# Side-chain changes in a nanobody designed against an Alicyclobacillus DUF4406 protein

Target, a DUF4406 domain-containing protein from Alicyclobacillus: MKCIYLSGPMTGLPHGNRPAFLEAAQSLRARGFRVINPAEYGSPEDDWYAAMRRDIRMLMDADAVVTLPGWERSRGARLEVYVACQLNMPVYTLTACLRAAEEDLAKAPAIQLSLEL

Starting binder, a 123-residue nanobody (VHH): DVQLVESGGGLVQPGGSLRLSCVASGFTFSSYDMGWVRQAPGKGLEWVSDILTFGFIVYADSVKGRFAISRDNAKNTLYLQMNRLKPEDTAVYYCARHSDGPGDDVLEDIDIAGQGTQVTVSS

In silico complex, binder last:
């Protein structure tokens, strides 16, 4: 069973974007994935740096990252995706992941990152 | 005396290409995440793309696959190659420097922007 970490924007969105995280987690769990959903842990009042340390620790327990819409504008989500890519963890969009069965996830298109040297 | 100066805008037909440049001065260019934002007529500011100090590059969904951001730290210059332009890309394009602001949304951490360069995509 693949374990997926959800990455996406929270701060500045209605209800901390928790409904989007919860819906995504429910959909993925219904398809047989184990999901680490950072929106289920911590408080909106947590220090951003402390929350990120907790979230990065949880990220290390996952096999892959699934991104919610808008992650590209989120400092926290960008950091999570960057770490995942540097550690050779696959990163998928939510849409791509939901279309794939768990057994076929390795064949789903993954997010490609570019580095400038 | 921190300054960002954009150039390269103009009028272009749908499907055409433009290359925007942004020359930076008055700060250590290589130490900052840089990007492009745009403002269409009567609209709010829209994030387009960022390039981070270690070369991590992200794009808005609306431009992914068509636009390419790059930087030349030796020349203090940021670029945006825009291909397969659409009328919806019509906007004033601003070069932006990011700071480490308290918010998670990167539009909120822009501390300096240039004067902008007009891009018009029309038949």
């Amino acid at each position: 069973m693949k374990c997926i970490y959800l990455s996406g924007p929270m701060t500045g969105l209605p209800h901390g974007n928790r409904p989007a995280f919860l819906e995504a987690a429910q959909s993925l769990r219904a398809r047989g994935f184990r999901v680490i959903n950072p929106a289920e842990y911590g408080s909106p009042e947590d220090d951003w740096y402390a929350a990120m340390r907790r979230d990065i620790r949880m990220l290390m327990d996952a096999d892959a990252v699934v991104t919610l819409p808008g992650w590209e504008r989120s400092r926290g989500a960008r950091l999570e995706v960057y770490v995942a890519c540097q550690l050779n963890m696959p990163v998928y969009t939510l849409t791509a992941c939901l279309r794939a069965a768990e057994e076929d996830l390795a064949k789903a298109p993954a997010i490609q990152l570019s580095l400038e040297l | 005396d921190v300054q960002l100066v954009e150039s390269g805008g103009g009028l272009v037909q749908p499907g055409g290409s433009l290359r925007l440049s942004c020359v930076a001065s008055g700060f250590t260019f290589s130490s900052y995440d840089m990007g492009w934002v745009r403002q269409a007529p009567g609209k709010g500011l829209e994030w387009v793309s960022d390039i981070l100090t270690f070369g991590f590059i992200v794009y808005a969904d609306s431009v992914k696959g068509r636009f390419a951001i790059s930087r030349d730290n030796a020349k203090n210059t940021l670029y945006l190659q825009m291909n397969r332009l659409k009328p919806e890309d019509t906007a004033v394009y601003y070069c932006a420097r990011h700071s480490d602001g308290p918010g998670d949304d990167v539009l909120e951490d822009i501390d300096i922007a240039g004067q902008g360069t007009q891009v018009t995509v029309s038949s």

The site centred on a charged, largely helical stretch of the target from W71 to Y82, together with a strand at S114 to E116. In the starting design, binder D50, K64 and D105 formed salt bridges with target R78, E72 and R73, respectively. The binder loop from G101 to L107 lay along target R73 to G76, while binder F56 rested against target W71, R78, Y82 and L113.

Residues are numbered sequentially along each chain, not by an antibody scheme. Each mutant was made from, and compared with, the best design so far, termed the incumbent. All structures and shifts in binding were computed, and none was checked by experiment.

## 1. D100Q

With D100Q adopted, the target was predicted to be held about as tightly as before. Binder D100 had no steady target contact, and glutamine only grazed target Y49 and R75, suggesting that the charge at this position mattered little. The starting design remained the incumbent.

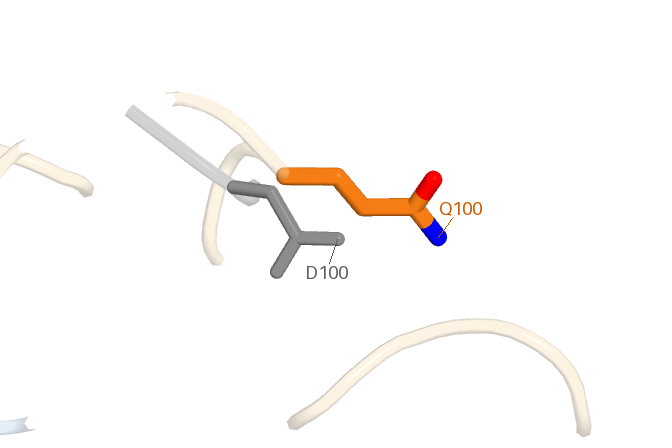
D100Q, with the old side chain in gray and the new one in orange; target residues, blue in the close-ups, are too distant to be drawn here. Only one of the repeated predictions is pictured each time, with dashes for its possible hydrogen bonds; only those that persist from model to model count as bonds in the text.

## 2. I57L, P102W and L107D

When introduced together, I57L, P102W and L107D severely impaired predicted binding. Binder I57 had lain against target S114 and binder L107 against target R73, while binder P102 had skimmed target R75. The mutant could not be placed reliably on the target. Added bulk or charge in the loop may have been responsible, but no change was isolated, and the set was dropped.

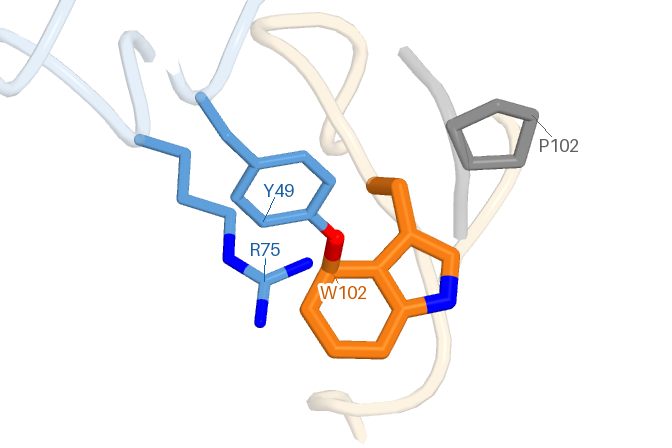
P102W with target Y49 and R75.

## 3. D50S, D104Y and V106Y

The computed effect of D50S, D104Y and V106Y was a large reduction in target engagement. Serine could not replace the salt bridge from binder D50 to target R78. Binder D104 had hydrogen-bonded to target S74, R75 and G76, and binder V106 had paired backbones with target R73, so two tyrosines plausibly crowded a close-fitting segment. No dependable complex emerged to test that reading, and the incumbent stood.

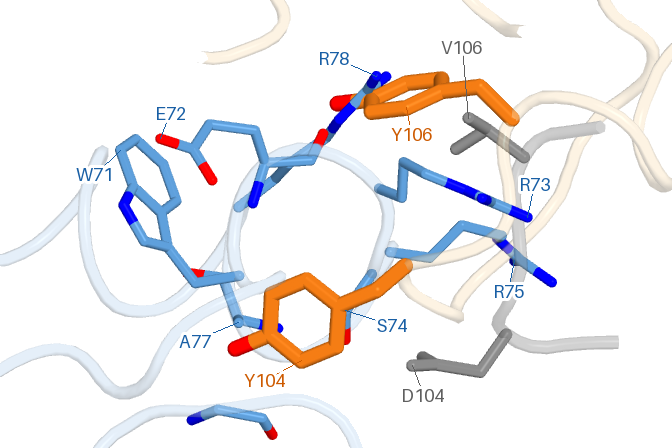
D104Y and V106Y laid onto the earlier design's pose, with target residues including R73, S74, R75 and R78.

## 4. S31K

For S31K, the binding prediction was essentially unchanged from the incumbent. Neither serine nor lysine at binder position 31 touched the target consistently, so the added charge had no evident partner. Binder V58 lost contact with target E72 at no apparent cost. The change was not kept.

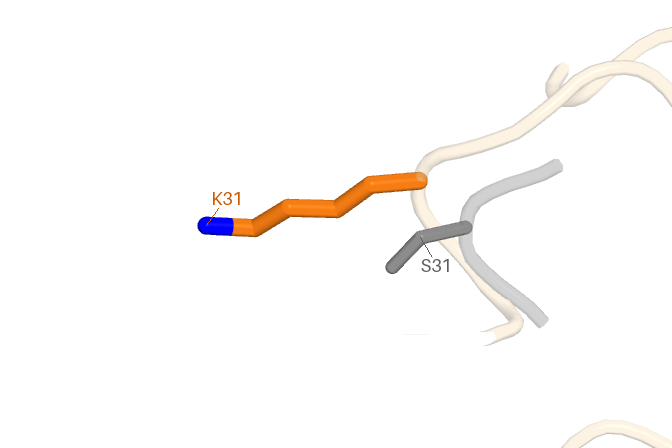
S31K, with no target residue near enough to be drawn.

## 5. F54N and I57K

F54N with I57K was modelled as a probable wash. Binder N54 settled against target Y82, which phenylalanine had only brushed. Lysine at binder position 57 exchanged contact with target S114 for a salt bridge to target E116. Target R75 gained a salt bridge from binder D109 but lost its hydrogen bond to the backbone of binder G101. The new ion pairs may only have offset the lost contacts and the cost of shedding water. The starting design was retained.

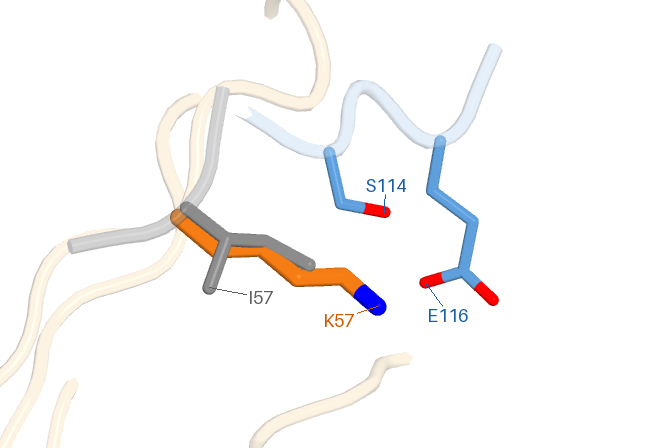
I57K with target S114 and E116.

## 6. I57L and G103I

With I57L and G103I in place, the target was expected to be held more tightly. Binder L57 kept the contact with target S114 and added a backbone-to-backbone hydrogen bond, of the kind that joins neighbouring strands. Binder I103 preserved the backbone bond that glycine had made to target R75, and the adjacent binder P102 now rested on target W48 and Y49. Binder V58 moved from target W71 to R78.

Either the strand pairing or the new aromatic contacts could have supplied the gain, since the changes were not separated. Both were carried forward in the new incumbent.

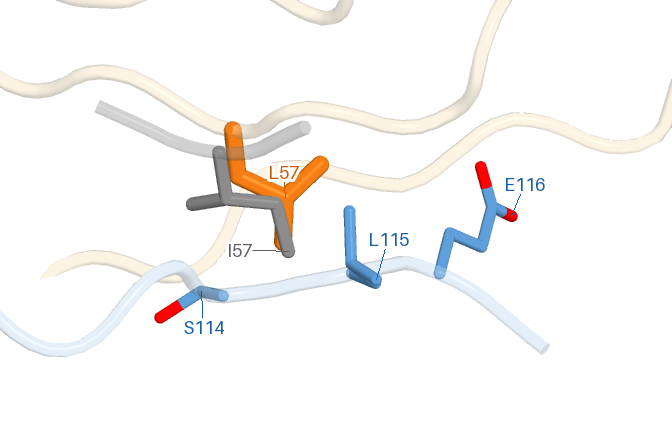
I57L with target S114, L115 and E116.

## 7. D50L and L107E

Introducing D50L and L107E greatly weakened modelled binding, and no reliable binding geometry was found. Binder L107 had been only marginally in touch with target R73, whereas binder D50 had formed a salt bridge with target R78. Leaving that arginine facing a leucine was the more obvious liability, although the added glutamate could also have contributed. Neither change was kept.

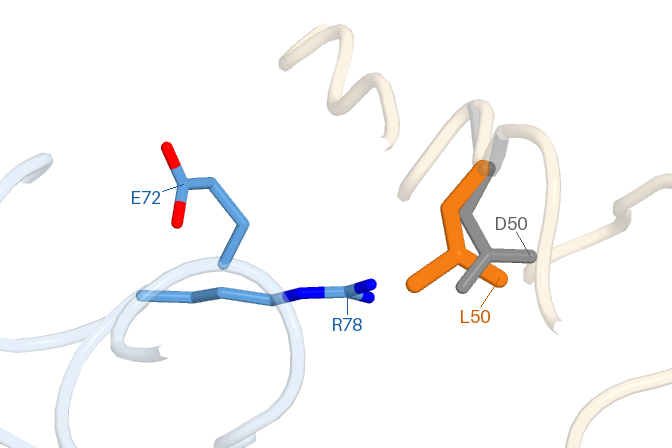
D50L laid onto the earlier design's pose, with target E72 and R78.

## 8. D50Q, F54K and F56H

The predicted effect of D50Q, F54K and F56H was sharply reduced engagement. In the incumbent, binder D50 had paired with target R78, binder F54 had leaned on target Y82, and binder F56 had covered target W71, R78, Y82 and L113. The mutant had no trustworthy placement. Removing an acid, adding a base and making position 56 more polar may all have suited this aromatic, arginine-bearing surface poorly. The incumbent was unchanged.

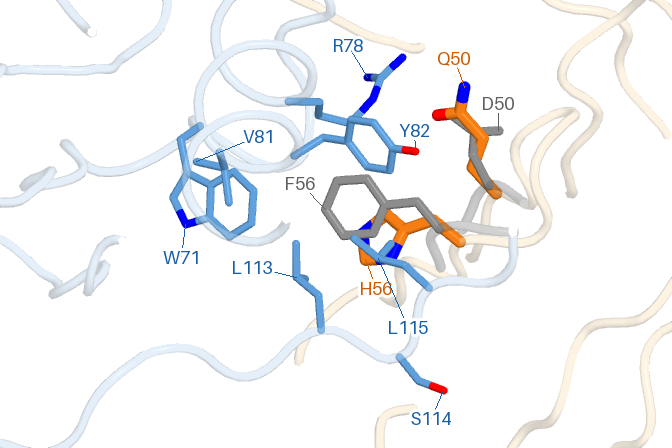
F56H and D50Q with target residues including W71, R78, Y82 and L113.

## 9. L57W, V58A and G101R

For L57W, V58A and G101R, the prediction was much weaker binding. Binder L57 had paired with target S114, binder V58 had contacted target E72 and R78, and the backbone of binder G101 had bonded to target R75. The new contacts could not be assigned with confidence. Crowding by tryptophan, lost packing with alanine and repulsion between arginines were all possible causes. The mutant was set aside.

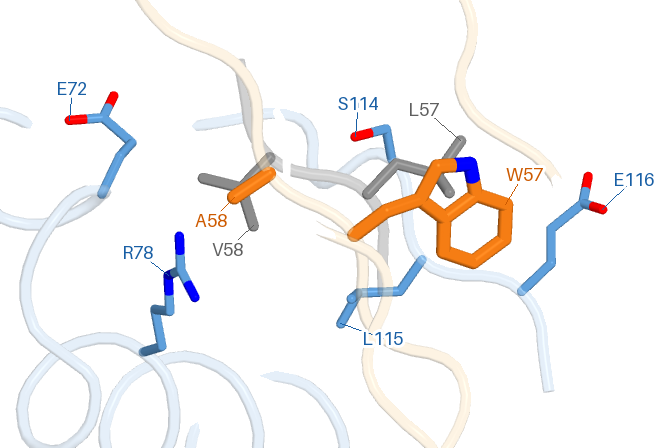
L57W and V58A with target E72, R78, S114, L115 and E116.

## 10. P102L

P102L was computed to be a probable impairment. Binder P102 had touched both target W48 and Y49, whereas leucine reached only Y49, and a new contact between binder D104 and target R75 did not compensate. Proline sits well against aromatic rings and restrains its own backbone, so the change may have cost both fit and loop rigidity. Proline was retained.

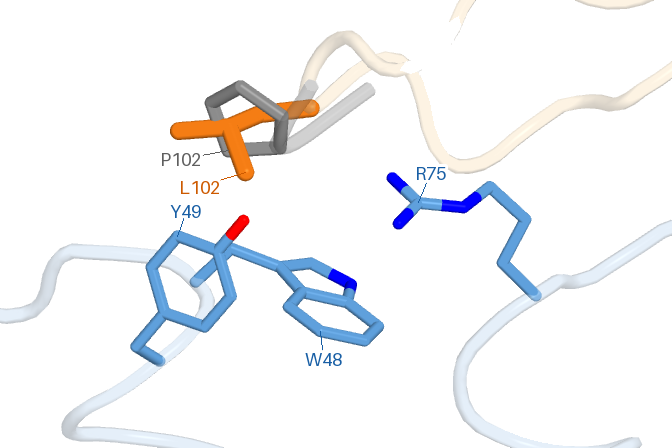
P102L with target W48, Y49 and R75.

## 11. V58I

Had V58I been adopted, the predicted hold on the target would have stayed about the same. Isoleucine met target E72 and R78 just as valine had, so the extra carbon appeared to be tolerated without being useful. Elsewhere, binder L57 gained contact with target L115, and binder D105 lost its salt bridge to target R73. The incumbent kept its valine.

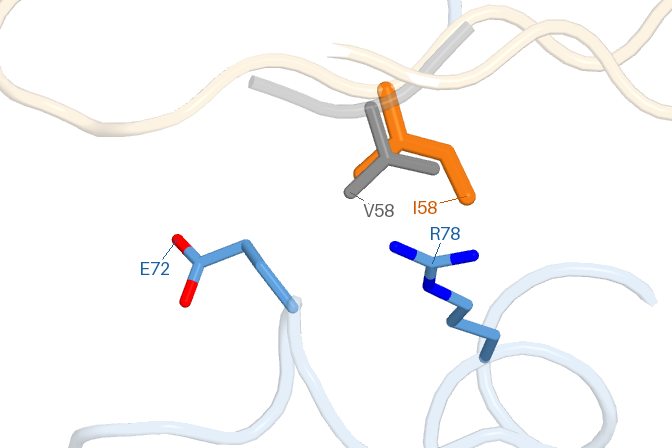
V58I with target E72 and R78.

## 12. F56M

When introduced into this binder, F56M improved predicted binding. Methionine contacted the same target residues as phenylalanine, namely W71, R78, Y82 and L113, and binder V58 lost contact with target E72. The contacts therefore did not explain the gain, although a flexible nonpolar chain may have fitted the patch better than a rigid ring. This mutant became the incumbent.

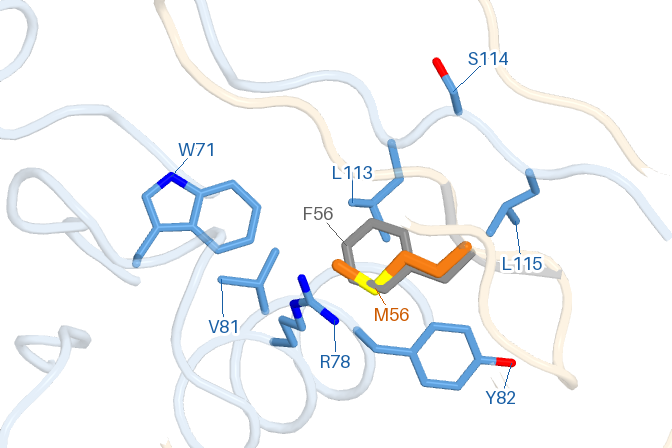
F56M with target residues including W71, R78, Y82 and L113.

## 13. D105I

The modelled effect of D105I was reduced engagement relative to the incumbent. Binder D105 had formed a salt bridge with target R73, while isoleucine lay against target G12 and L13 instead. Packing was also lost between binder K64 and target E72, and between binder L107 and target R73. Because mutant 11 had lost the same salt bridge without a net penalty, this wider loosening may have contributed. Aspartate was kept.

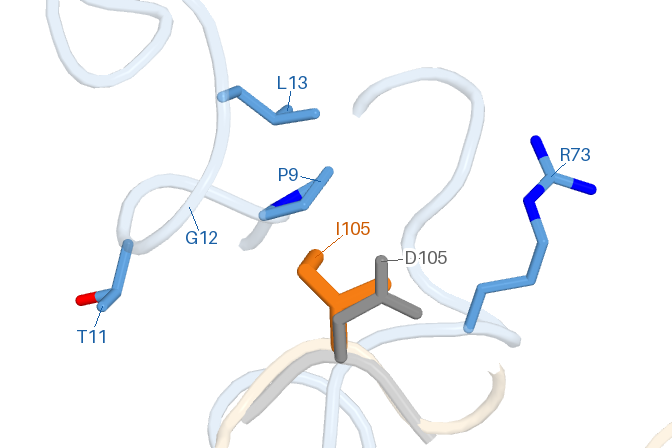
D105I with target P9, T11, G12, L13 and R73.

## 14. L107Y

For L107Y, computed binding was greatly weakened. Binder L107 had rested against target R73, which tyrosine scarcely reached. Binder D104 also lost a hydrogen bond to target W48, and binder K64 lost its packing against target E72. The larger ring may have displaced the loop, though these modest losses did not fully account for so large a drop. The change was discarded.

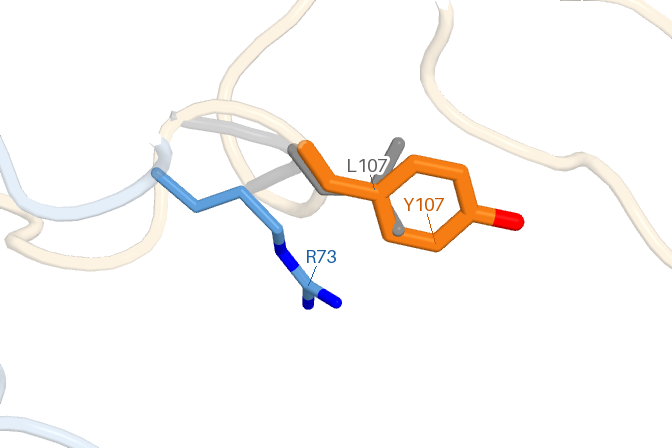
L107Y with target R73.

## 15. L57K and V58S

L57K with V58S was predicted to be a probable severe impairment, with no credible arrangement of the complex. Binder L57 had paired with target S114, and binder V58 had touched target W71. Lysine at position 57 had been tolerated in mutant 5, which cast suspicion on the small, polar serine, although the backgrounds differed. The incumbent stood.

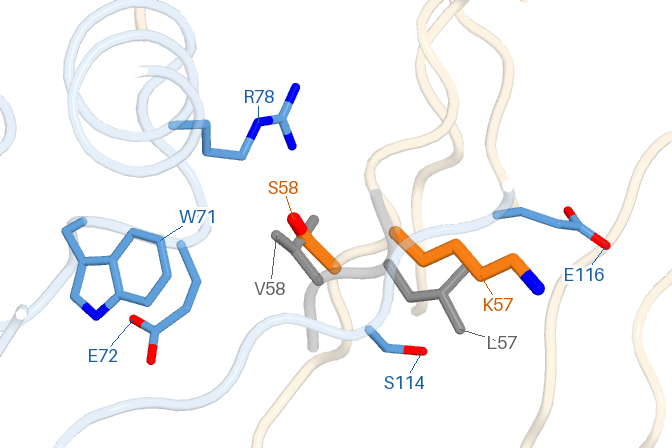
L57K and V58S with target W71, E72, R78, S114 and E116.

## 16. L57R, H98W and D109E

With L57R, H98W and D109E in place, the target was expected to be held far more weakly. Binder R57 kept the backbone bond to target S114 and gained a salt bridge to target E116. Binder position 98 made no steady contact before or after, and binder E109 did not reproduce the aspartate's salt bridge to target R75.

Binder P102 also came away from target W48 and Y49. This suggested that the loop had been disturbed indirectly, perhaps by the bulky tryptophan, but no single change could be blamed. None was carried forward.

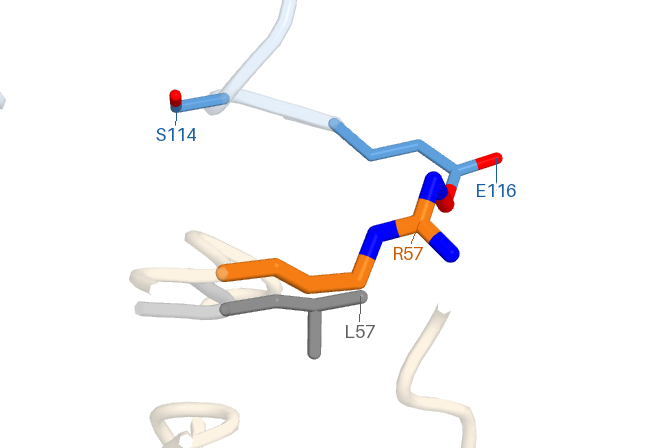
L57R with target S114 and E116.

## 17. I51H, F54N and D109S

When introduced together, I51H, F54N and D109S improved modelled binding. Binder H51 kept the contact with target E116 and added a hydrogen bond that the isoleucine side chain could not offer. Binder R71 gained a backbone hydrogen bond with that same residue, and binder V58 regained contact with target E72. Binder N54 lay against target Y82, as phenylalanine had, while binder S109 gave up the salt bridge to target R75.

Better polar pairing around target E116 was a plausible source of the gain, though the changes were not isolated. All three entered the incumbent.

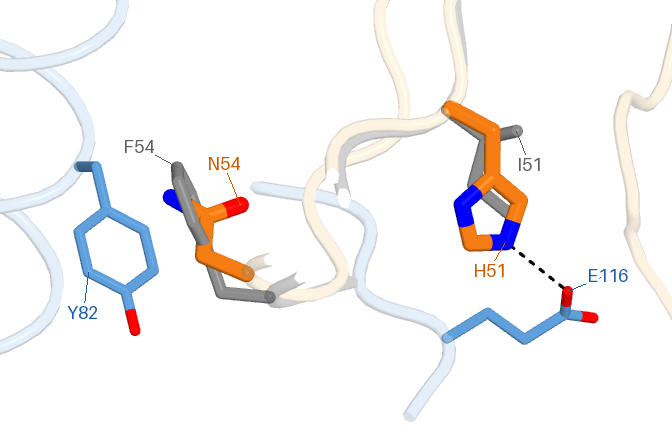
F54N and I51H with target Y82 and E116.

## The resulting design

Mutant 17 was the best design overall. It carried I51H, F54N, F56M, I57L, G103I and D109S, had a confidently modelled interface, and was predicted to bind far better than the starting nanobody.

Final sequence: DVQLVESGGGLVQPGGSLRLSCVASGFTFSSYDMGWVRQAPGKGLEWVSDHLTNGMLVYADSVKGRFAISRDNAKNTLYLQMNRLKPEDTAVYYCARHSDGPIDDVLESIDIAGQGTQVTVSS

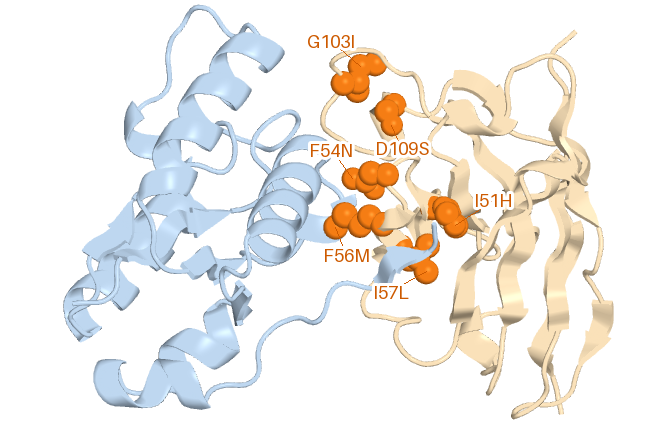
The whole final complex, with the target in pale blue, the binder in pale orange and side chains that differ from the start as orange spheres.

## What the target wanted from a binder

Against the target's helical face, the predictions favored aspartate at binder position 50, opposite target R78, and a nonpolar side chain at 56, where methionine outperformed phenylalanine. Valine and isoleucine both suited binder position 58. Every mutant that replaced D50 or shrank V58 fared far worse, although each also carried other changes.

Along the target strand, the favored designs had binder L57 pairing backbones with target S114 and binder H51 hydrogen-bonding to target E116. Mutants with a salt bridge from binder position 57 to target E116 showed no net benefit. Binder position 54 did not need an aromatic ring, and the salt bridge from binder D109 was dispensable.

In the binder loop, the predictions favored proline at 102 against target W48 and Y49, with aspartate at 105 and leucine at 107 beside target R73, each supported by a single-change mutant. Binder D104 and V106 supplied hydrogen bonds along target R73 to G76 and appeared best left intact. Isoleucine was accepted at binder position 103, but every mutant that put a large aromatic residue at 98, 102, 104, 106 or 107 was predicted to bind far more weakly, making such bulk in this loop a feature to avoid.